Engineer: The site on this bis(5'-nucleosyl)-tetraphosphatase (asymmetrical), from Gammaproteobacteria, mixes glutamates and arginines with exposed backbone and a small nonpolar helical patch. How does an antibody Fv cover such a surface while satisfying its polar groups?

The target sequence is MTCVFCAIAAEQLPAERIYEDEHFIVLLDIFPLRPAHVLIVSREHAPFLKDLSSAASEQLLQLAQRMAAALRAAGYGEQGINFLINDGPTSNQHVPHLHLHLIPRRSGDVMPLLWRALTRFLPLARKRIEARLATEAQQLREALRNV

The starting Fv is VH: DVQLQESGPSLVKPSQTLSLTCSVTGDQVDYRSWSWIRKFPGNRLEYMGYVYISGSARYNPSLKSRISITRDTSKNQYYLDLNSVTTEDTATYYCANAAGVYWGQGTLVTVSA VL: DIVLTQSPATLSVTPGNSVSLSCRASQSIDDFFHWYQQKSHESPRLLIKAASERLSGIPSRFSGSGSGTDFTLSINSVETEDFGMYFCQQVKTSPRTFGGGTKLEIK

In silico complex, binder last:
């Protein structure tokens, strides 16, 4: 039906918004691969990176740098963060609307990460995940004020 | 539970600046986008603009450079400034969250000499 | 700007009867569309979002339908508390715009 990220941008769907400006909305992925899995979502409906306006393209990496700093200040991804754009259906782009993943990594997380990649859309431990998302959003909002 | 309250003058003279405050309780003003909407006599609604979480704003082009929406996180408030008003700016002004779920009670502002 | 045209401007109805309010957009807005109710001396109240999704606490006698350019709010068995103004709003394109309103009044 309607693109889920366009609906979030139009305030039709609720989302835990960490940050937003005229070009981007920063959310937590509700089906996270890792704790504090962040999405930077374009407000414009741009299916692929090439479709993003010049103004938004120029700001994307700067915002990603700020969000990575906020993640690390909140204790996520101190040893590493994956930055990932799935750009096309064979790269597992499930929603044709640009979003950049920031996935905080930790030593020894490969097997749990593979398990999450296979199971993340199943209704497993939803109450625990939802409670963790609320805590993570609060931590990131506070960290973002200080970076 | 989020609550919004408009405050400011009820009477403004033409050519002056209309300044309103929205006080937010039950949420942090920098956790959401917030908007100003006005209702003219005759029941016409106009979306004036909103301020993003970042603190930047977007405005209805019909108001162009006359409008400013800002916020103060330490007071948990956001503001409307409308410059160079005329009698055609007489309306009830509402603050609301960008989703349109929470609204203030509205404040009537009359522009008259 | 996207223009929303509401019809009729005034709708007189006897409580218990059903009514439909129409809103037409000047270009396609998919389902980026809301319905609001505003009673005398009250703030607008969001009834329906995304053309058809009732908000929590909205009575089931209210329903929304449509997509693209033509949208309908249906009120099944109107109650006395339903009288007032109804506004449509599009949220696809900035600036967000409202329709001119439909007044629902007792016949």
């Amino acid at each position: 039906m309607t693109c889920v990220f366009c609906a979030i941008a139009a305030e039709q769907l609720p989302a835990e918004r960490i940050y937003e400006d005229e070009h981007f909305i920063v959310l937590l992925d509700i089906f996270p691969l890792r704790p504090a899995h962040v999405l930077i979502v374009s407000r414009e409906h741009a299916p692929f990176l090439k479709d993003l306006s010049s103004a938004a393209s120029e700001q994307l990496l700067q915002l990603a740098q700020r969000m990575a700093a906020a993640l690390r200040a909140a204790g996520y991804g101190e040893q590493g963060i994956n930055f990932l754009i799935n750009d096309g259906p064979t790269s597992n782009q499930h929603v044709p609307h640009l979003h950049l993943h920031l996935i905080p990594r930790r030593s020894g997380d490969v097997m749990p990460l593979l398990w999450r990649a296979l199971t993340r859309f199943l209704p497993l431990a939803r109450k625990r995940i939802e409670a963790r998302l609320a805590t993570e959003a609060q931590q990131l909002r506070e960290a973002l004020r200080n970076v | 539970d989020v609550q919004l309250q408009e405050s400011g003058p009820s009477l403004v003279k033409p050519s002056q600046t209309l300044s309103l405050t929205c006080s937010v309780t039950g949420d942090q003003v920098d956790y959401r986008s917030w908007s100003w909407i006005r209702k003219f006599p005759g029941n016409r609604l106009e979306y004036m603009g909103y301020v993003y979480i970042s603190g930047s704003a977007r405005y209805n082009p019909s108001l162009k450079s006359r409008i400013s929406i800002t916020r103060d996180t330490s007071k948990n408030q956001y503001y409307l400034d409308l410059n160079s008003v005329t009698t055609e700016d007489t309306a009830t002004y509402y603050c609301a969250n960008a989703a349109g779920v929470y609204w203030g009670q509205g404040t009537l502002v009359t522009v008259s000499a | 700007d996207i223009v929303l045209t509401q019809s009729p401007a005034t709708l007189s109805v006897t409580p218990g009867n059903s009514v439909s309010l129409s809103c037409r957009a000047s270009q396609s807005i998919d389902d980026f569309f809301h319905w609001y109710q505003q009673k005398s001396h009250e703030s607008p109240r969001l009834l329906i979002k995304a053309a058809s999704e009732r908000l929590s606490g909205i009575p089931s006698r209210f329903s929304g339908s449509g997509s693209g350019t033509d949208f309908t709010l249906s009120i099944n068995s109107v109650e006395t508390e339903d009288f007032g103004m109804y506004f449509c709003q599009q949220v696809k394109t900035s600036p967000r715009t409202f329709g001119g309103g439909t007044k629902l009044e007792i016949k």

Analyst: All structures and outcomes here are computed predictions, untested by experiment. Numbering runs sequentially along each chain. Binder residues carry HC or LC, for heavy or light chain; unprefixed residues are the target's. Each variant is compared with the reference, the best design so far.

Engineer: What about LC Ala50Val + LC Val91Ile? LC Ala50 grazes Gln12, and LC Val91 rests against Ala10.

Analyst: The variant is predicted to bind much worse, with no reliable placement on the target. Both side chains grow, so crowding is plausible, but neither can be singled out.

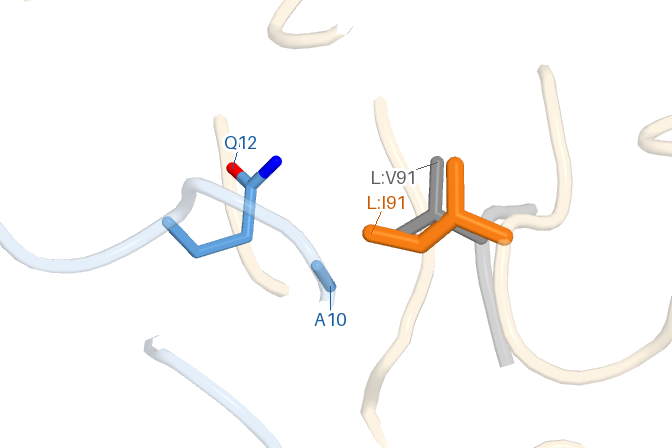
LC Val91Ile beside Ala10 and Gln12, with the old side chain gray, the new one orange and target residues blue. In every panel, a dashed line is a polar contact in that particular model; only those that persist from model to model count as bonds in the text.

Engineer: And polar residues at those same contacts, LC Ala50Asn + LC Val91Thr?

Analyst: This also underperforms badly in silico, and its binding mode is uncertain. Threonine is about valine's size, so the trouble could be buried polarity there or extra bulk at LC 50.

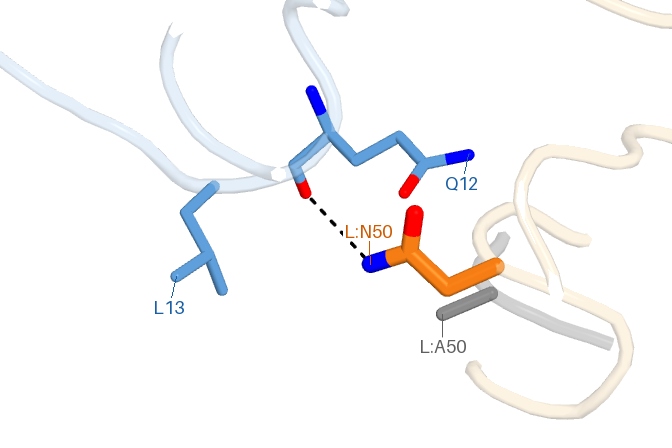
LC Ala50Asn beside Gln12 and Leu13.

Engineer: How about HC Ser54Phe + LC Phe32Trp? HC Ser54 touches Tyr19 and Asp21 and hydrogen-bonds to the Glu20 backbone. LC Phe32 lies against Thr2, Cys6, Ala7, Ala10 and Gln12.

Analyst: The pair is predicted to weaken binding sharply. No trustworthy complex emerges; either larger ring might overfill a close-fitting spot.

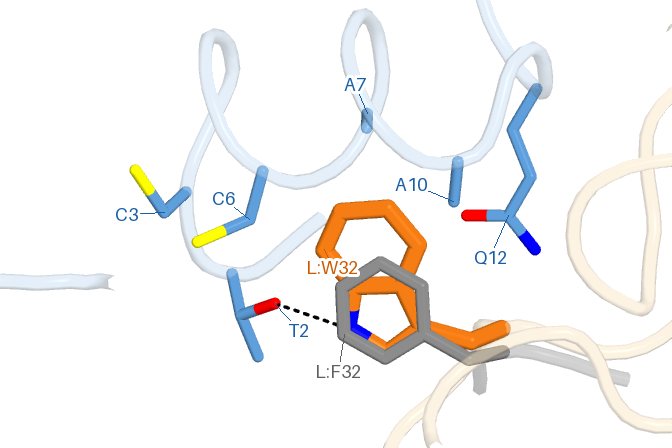
LC Phe32Trp among Thr2, Cys6, Ala7, Ala10 and Gln12.

Engineer: HC Ser33 hydrogen-bonds to Glu20. What does HC Ser33Val do?

Analyst: It is predicted to be harmful. Valine touches Glu20 without bonding to it, and a branched hydrocarbon probably makes a poor neighbor for a carboxylate.

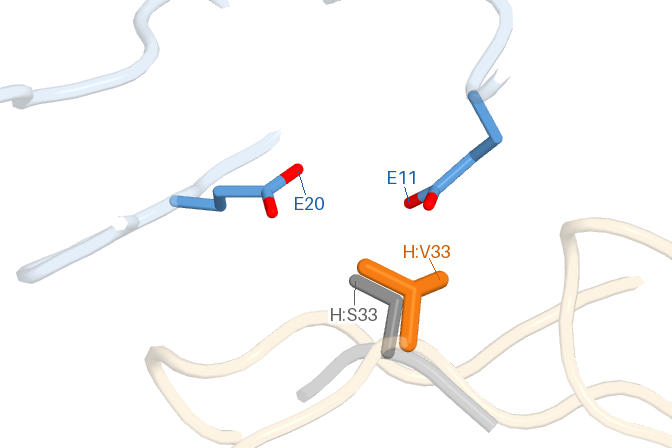
HC Ser33Val beside Glu11 and Glu20.

Engineer: And HC Ile53Met, where isoleucine lies along Arg17, Tyr19 and Glu20?

Analyst: It is predicted to bind better and becomes the reference. Methionine adds contact with Ile18 and a backbone-to-backbone hydrogen bond with Glu20, although LC Arg96 loses its bond to the Ala10 backbone. A flexible, unbranched chain may follow this strand more closely.

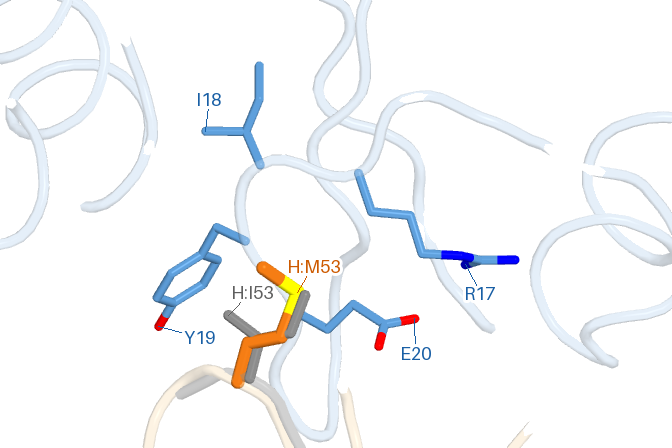
HC Ile53Met along Arg17, Ile18, Tyr19 and Glu20.

Engineer: What happens to the serine that bonds to Glu20 under HC Ser33Gly?

Analyst: The edit is predicted to be harmless, with no real gain, so serine stays. Glycine hardly reaches Glu20, while LC Arg96 regains its bond to Ala10. The serine's bond appears dispensable, suggesting that valine's problem is what it adds.

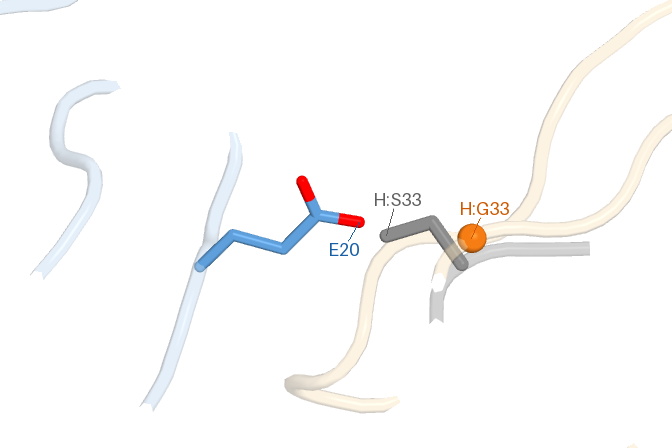
HC Ser33Gly near Glu20.

Engineer: Consider HC Asp30Ser + HC Ala99Gln. HC Asp30 forms a salt bridge with Arg145, and HC Ala99 touches Glu11.

Analyst: Together they underperform in silico. Glutamine hydrogen-bonds to Glu11, but the salt bridge is gone and HC Arg32 sits near the like-charged Arg141. Those electrostatic costs may outweigh the new bond.

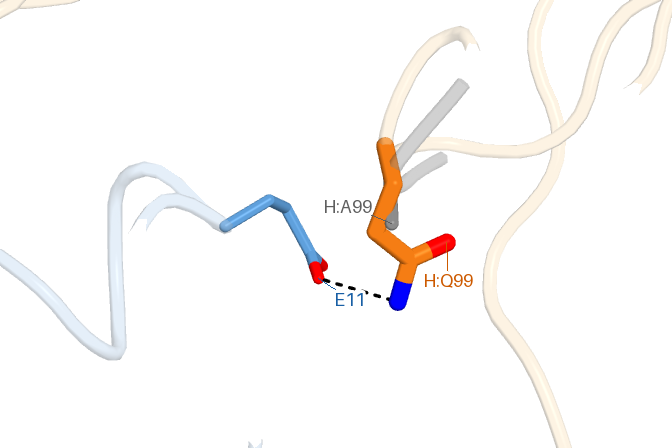
HC Ala99Gln beside Glu11.

Engineer: And LC His34Tyr + LC Lys49Leu? The histidine contacts Gln12, and the framework lysine bonds to that residue's backbone.

Analyst: This variant is predicted to bind worse. Both new residues touch Gln12, and tyrosine bonds to the Ala10 backbone. However, the bonds from LC Lys49 and LC Asp31 to Gln12 disappear, perhaps leaving that loop less well held.

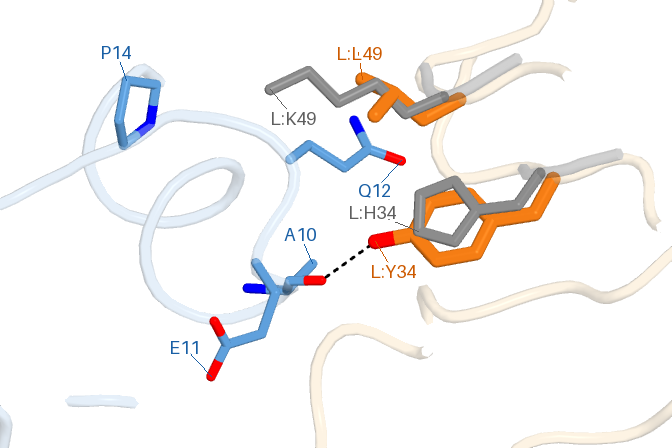
LC His34Tyr + LC Lys49Leu near Ala10, Glu11, Gln12 and Pro14.

Engineer: How does HC Ser33Ile fare in place of the hydroxyl that meets Glu20?

Analyst: It is predicted to be very harmful, and the complex cannot be modelled with confidence. Alongside valine and glycine, this suggests that branched nonpolar bulk grows costlier with size here.

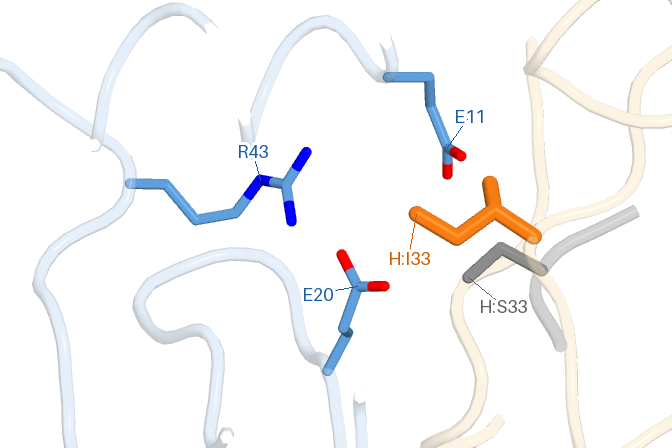
HC Ser33Ile near Glu11, Glu20 and Arg43.

Engineer: What of HC Ala99Pro + LC Ala50Leu? The former alanine touches Glu11, and the latter just brushes Gln12.

Analyst: They are predicted to weaken binding. Proline keeps the Glu11 contact, leucine leans on Gln12, and LC His34 bonds to Gln12. Yet LC Asp31 loses its backbone bond there, and HC Arg32 approaches Arg141, either of which could explain the decline.

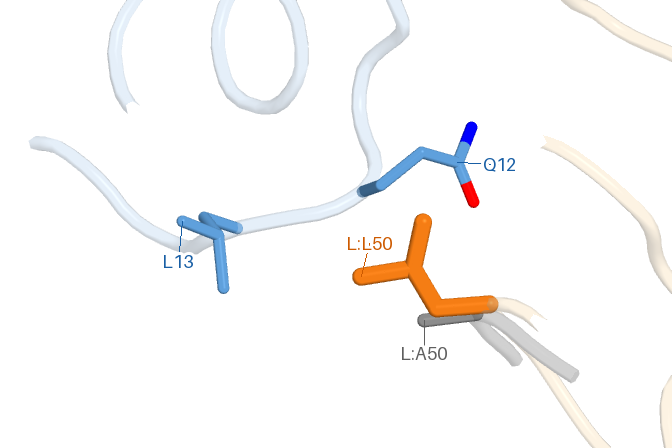
LC Ala50Leu beside Gln12 and Leu13.

Engineer: Take HC Ala98Tyr + LC Asp31Asn. HC Ala98 contacts Glu11, and the LC Asp31 backbone bonds to Gln12.

Analyst: This pair outperforms in silico and is the new reference. Tyrosine spans Ala10 and Glu11, asparagine adds a hydrogen bond to Thr2, and LC Arg96 bonds to the Ala10 backbone again. Wider coverage and a neutral amide may both help; their shares are unknown.

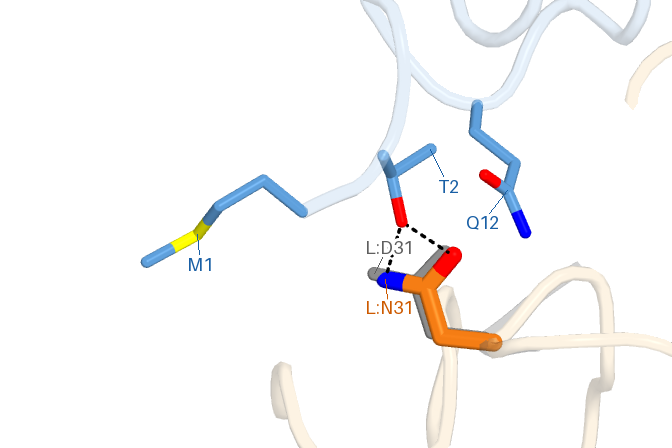
LC Asp31Asn near Met1, Thr2 and Gln12.

Engineer: And HC Met53Lys + LC Lys49Tyr? Methionine covers Arg17 through Glu20, while the lysine holds the Gln12 backbone.

Analyst: A large loss of binding is predicted, with no dependable docked structure. A positive charge near Arg17 could be unfavorable, as could swapping the framework lysine for a ring.

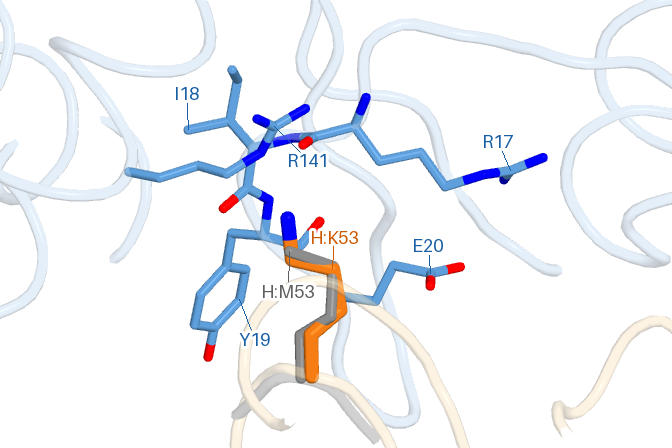
HC Met53Lys, laid onto the earlier design's pose, near Arg17 through Glu20 and Arg141.

Engineer: What if HC Met53Ile + HC Tyr98Ala restores the starting residues at the strand and at Ala10 and Glu11?

Analyst: The reversion is predicted to bind worse. Contacts with Ile18 and Ala10 go, as does the LC Arg96 bond. Isoleucine makes the backbone bond with Glu20 here, so methionine's advantage more likely lies in reaching Ile18. Tyrosine's own contribution remains unresolved.

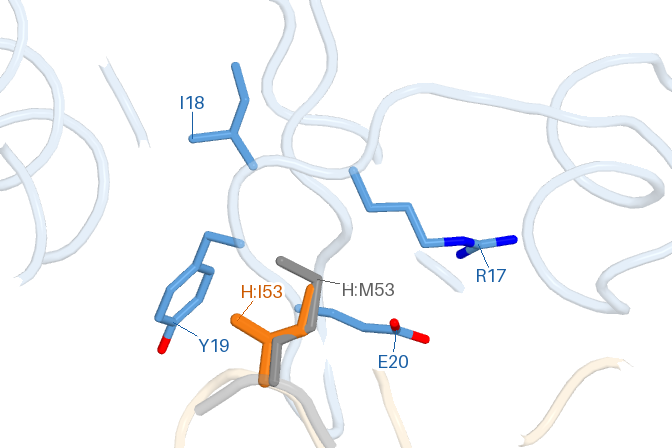
HC Met53Ile along Arg17, Ile18, Tyr19 and Glu20.

Engineer: How about HC Ser54Thr + LC Ala50Pro, changing the serine bonded to the Glu20 backbone and the alanine skimming Gln12?

Analyst: The variant underperforms severely in silico, without a credible binding arrangement. Threonine's methyl might crowd the strand, or proline might distort its loop.

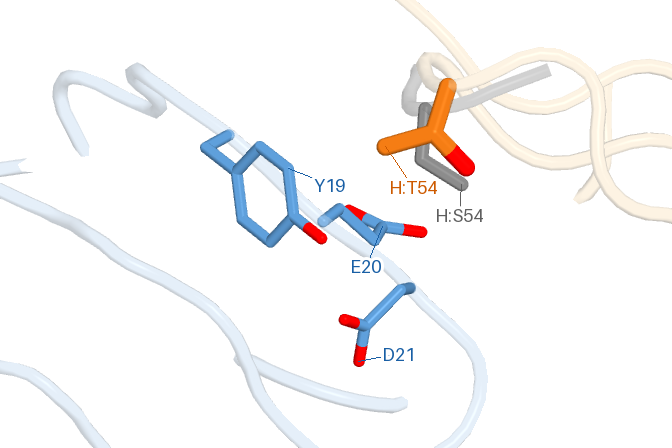
HC Ser54Thr beside Tyr19, Glu20 and Asp21.

Engineer: LC Phe33 has only a glancing contact with Gln12. What about LC Phe33Gln?

Analyst: Predicted binding is essentially unchanged, and phenylalanine stays. Glutamine is just as peripheral, and the backbone bond to Gln12 passes from LC Asn31 to LC Ala50. This side chain seems to contribute little directly.

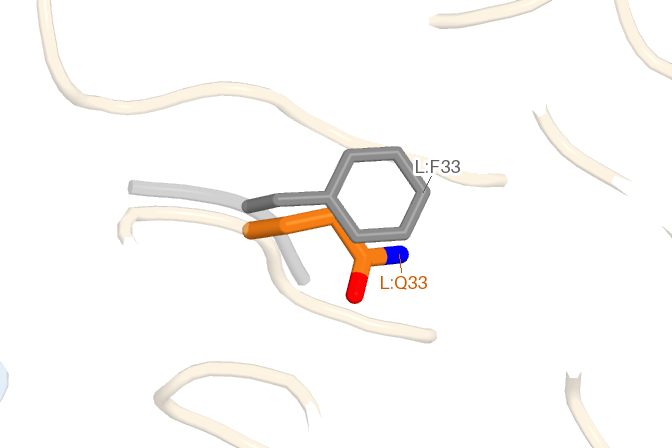
LC Phe33Gln, with no target residue close enough to be drawn.

Engineer: And HC Ser33Asn + HC Tyr52Phe? The serine bonds to Glu20, and the tyrosine lies against Glu20, Asp21, Glu22 and Arg43.

Analyst: The pair is predicted to strengthen binding and becomes the reference. Asparagine hydrogen-bonds to both Glu11 and Glu20, while phenylalanine keeps the ring's contacts, although HC Arg58 now sits near Arg43. Bridging the carboxylates is a plausible reason, but neither edit is isolated.

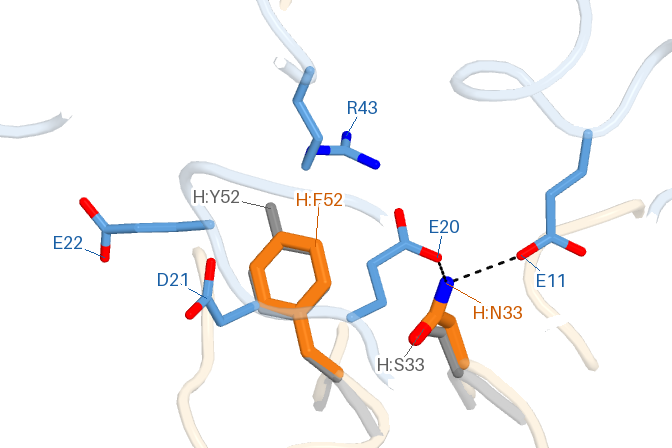
HC Ser33Asn + HC Tyr52Phe among Glu11, Glu20, Asp21, Glu22 and Arg43.

Engineer: What about HC Met53Tyr + LC Phe32Ile? Methionine follows the strand, and phenylalanine covers the helical patch along with Thr2 and Gln12.

Analyst: It is predicted to bind far worse. Tyrosine loses Arg17, Ile18 and the backbone bond with Glu20, while isoleucine loses Thr2 and Ala10. The Arg145 salt bridge also breaks. New hydrogen bonds to Arg145 and Glu22 apparently cannot compensate for the poorer fit.

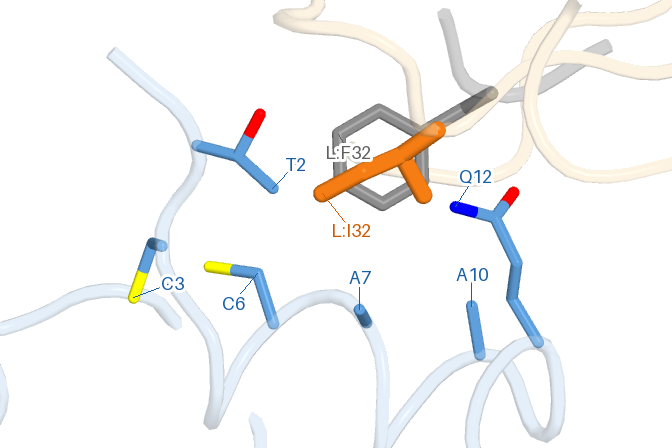
LC Phe32Ile among Thr2, Cys6, Ala7, Ala10 and Gln12.

Engineer: Which design is best overall?

Analyst: It carries HC Ser33Asn + HC Tyr52Phe + HC Ile53Met + HC Ala98Tyr + LC Asp31Asn. It is predicted to bind far better than the start, with a confidently modelled interface.

Its sequence is VH: DVQLQESGPSLVKPSQTLSLTCSVTGDQVDYRNWSWIRKFPGNRLEYMGYVFMSGSARYNPSLKSRISITRDTSKNQYYLDLNSVTTEDTATYYCANYAGVYWGQGTLVTVSA VL: DIVLTQSPATLSVTPGNSVSLSCRASQSIDNFFHWYQQKSHESPRLLIKAASERLSGIPSRFSGSGSGTDFTLSINSVETEDFGMYFCQQVKTSPRTFGGGTKLEIK

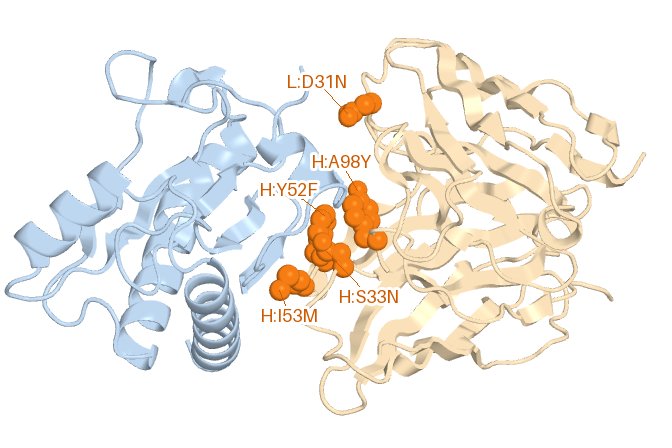
The whole final complex, target pale blue and binder pale orange, with side chains that differ from the start as orange spheres.

Engineer: So what does this target want from a binder?

Analyst: Along the strand from Arg17 to Asp21, the predictions favor flexible methionine at HC 53, small HC Ser54 bonding to the backbone, and an aromatic ring at HC 52. HC 33 suits a small or hydrogen-bonding residue between Glu11 and Glu20, with asparagine in the best design.

Around the first helix and its neighboring loops, they favor LC Phe32 and HC Tyr98 for coverage, with LC Asn31, LC Lys49 and LC Arg96 bonding to Thr2, Gln12 and Ala10, respectively. HC Asp30 supplies the charge opposite Arg145.

The clearest thing to avoid is branched nonpolar bulk at HC 33. Enlarging LC Ala50 or HC Ser54, or replacing LC Phe32, LC Lys49 or LC Val91, also looks unfavorable, though that evidence comes only from paired edits.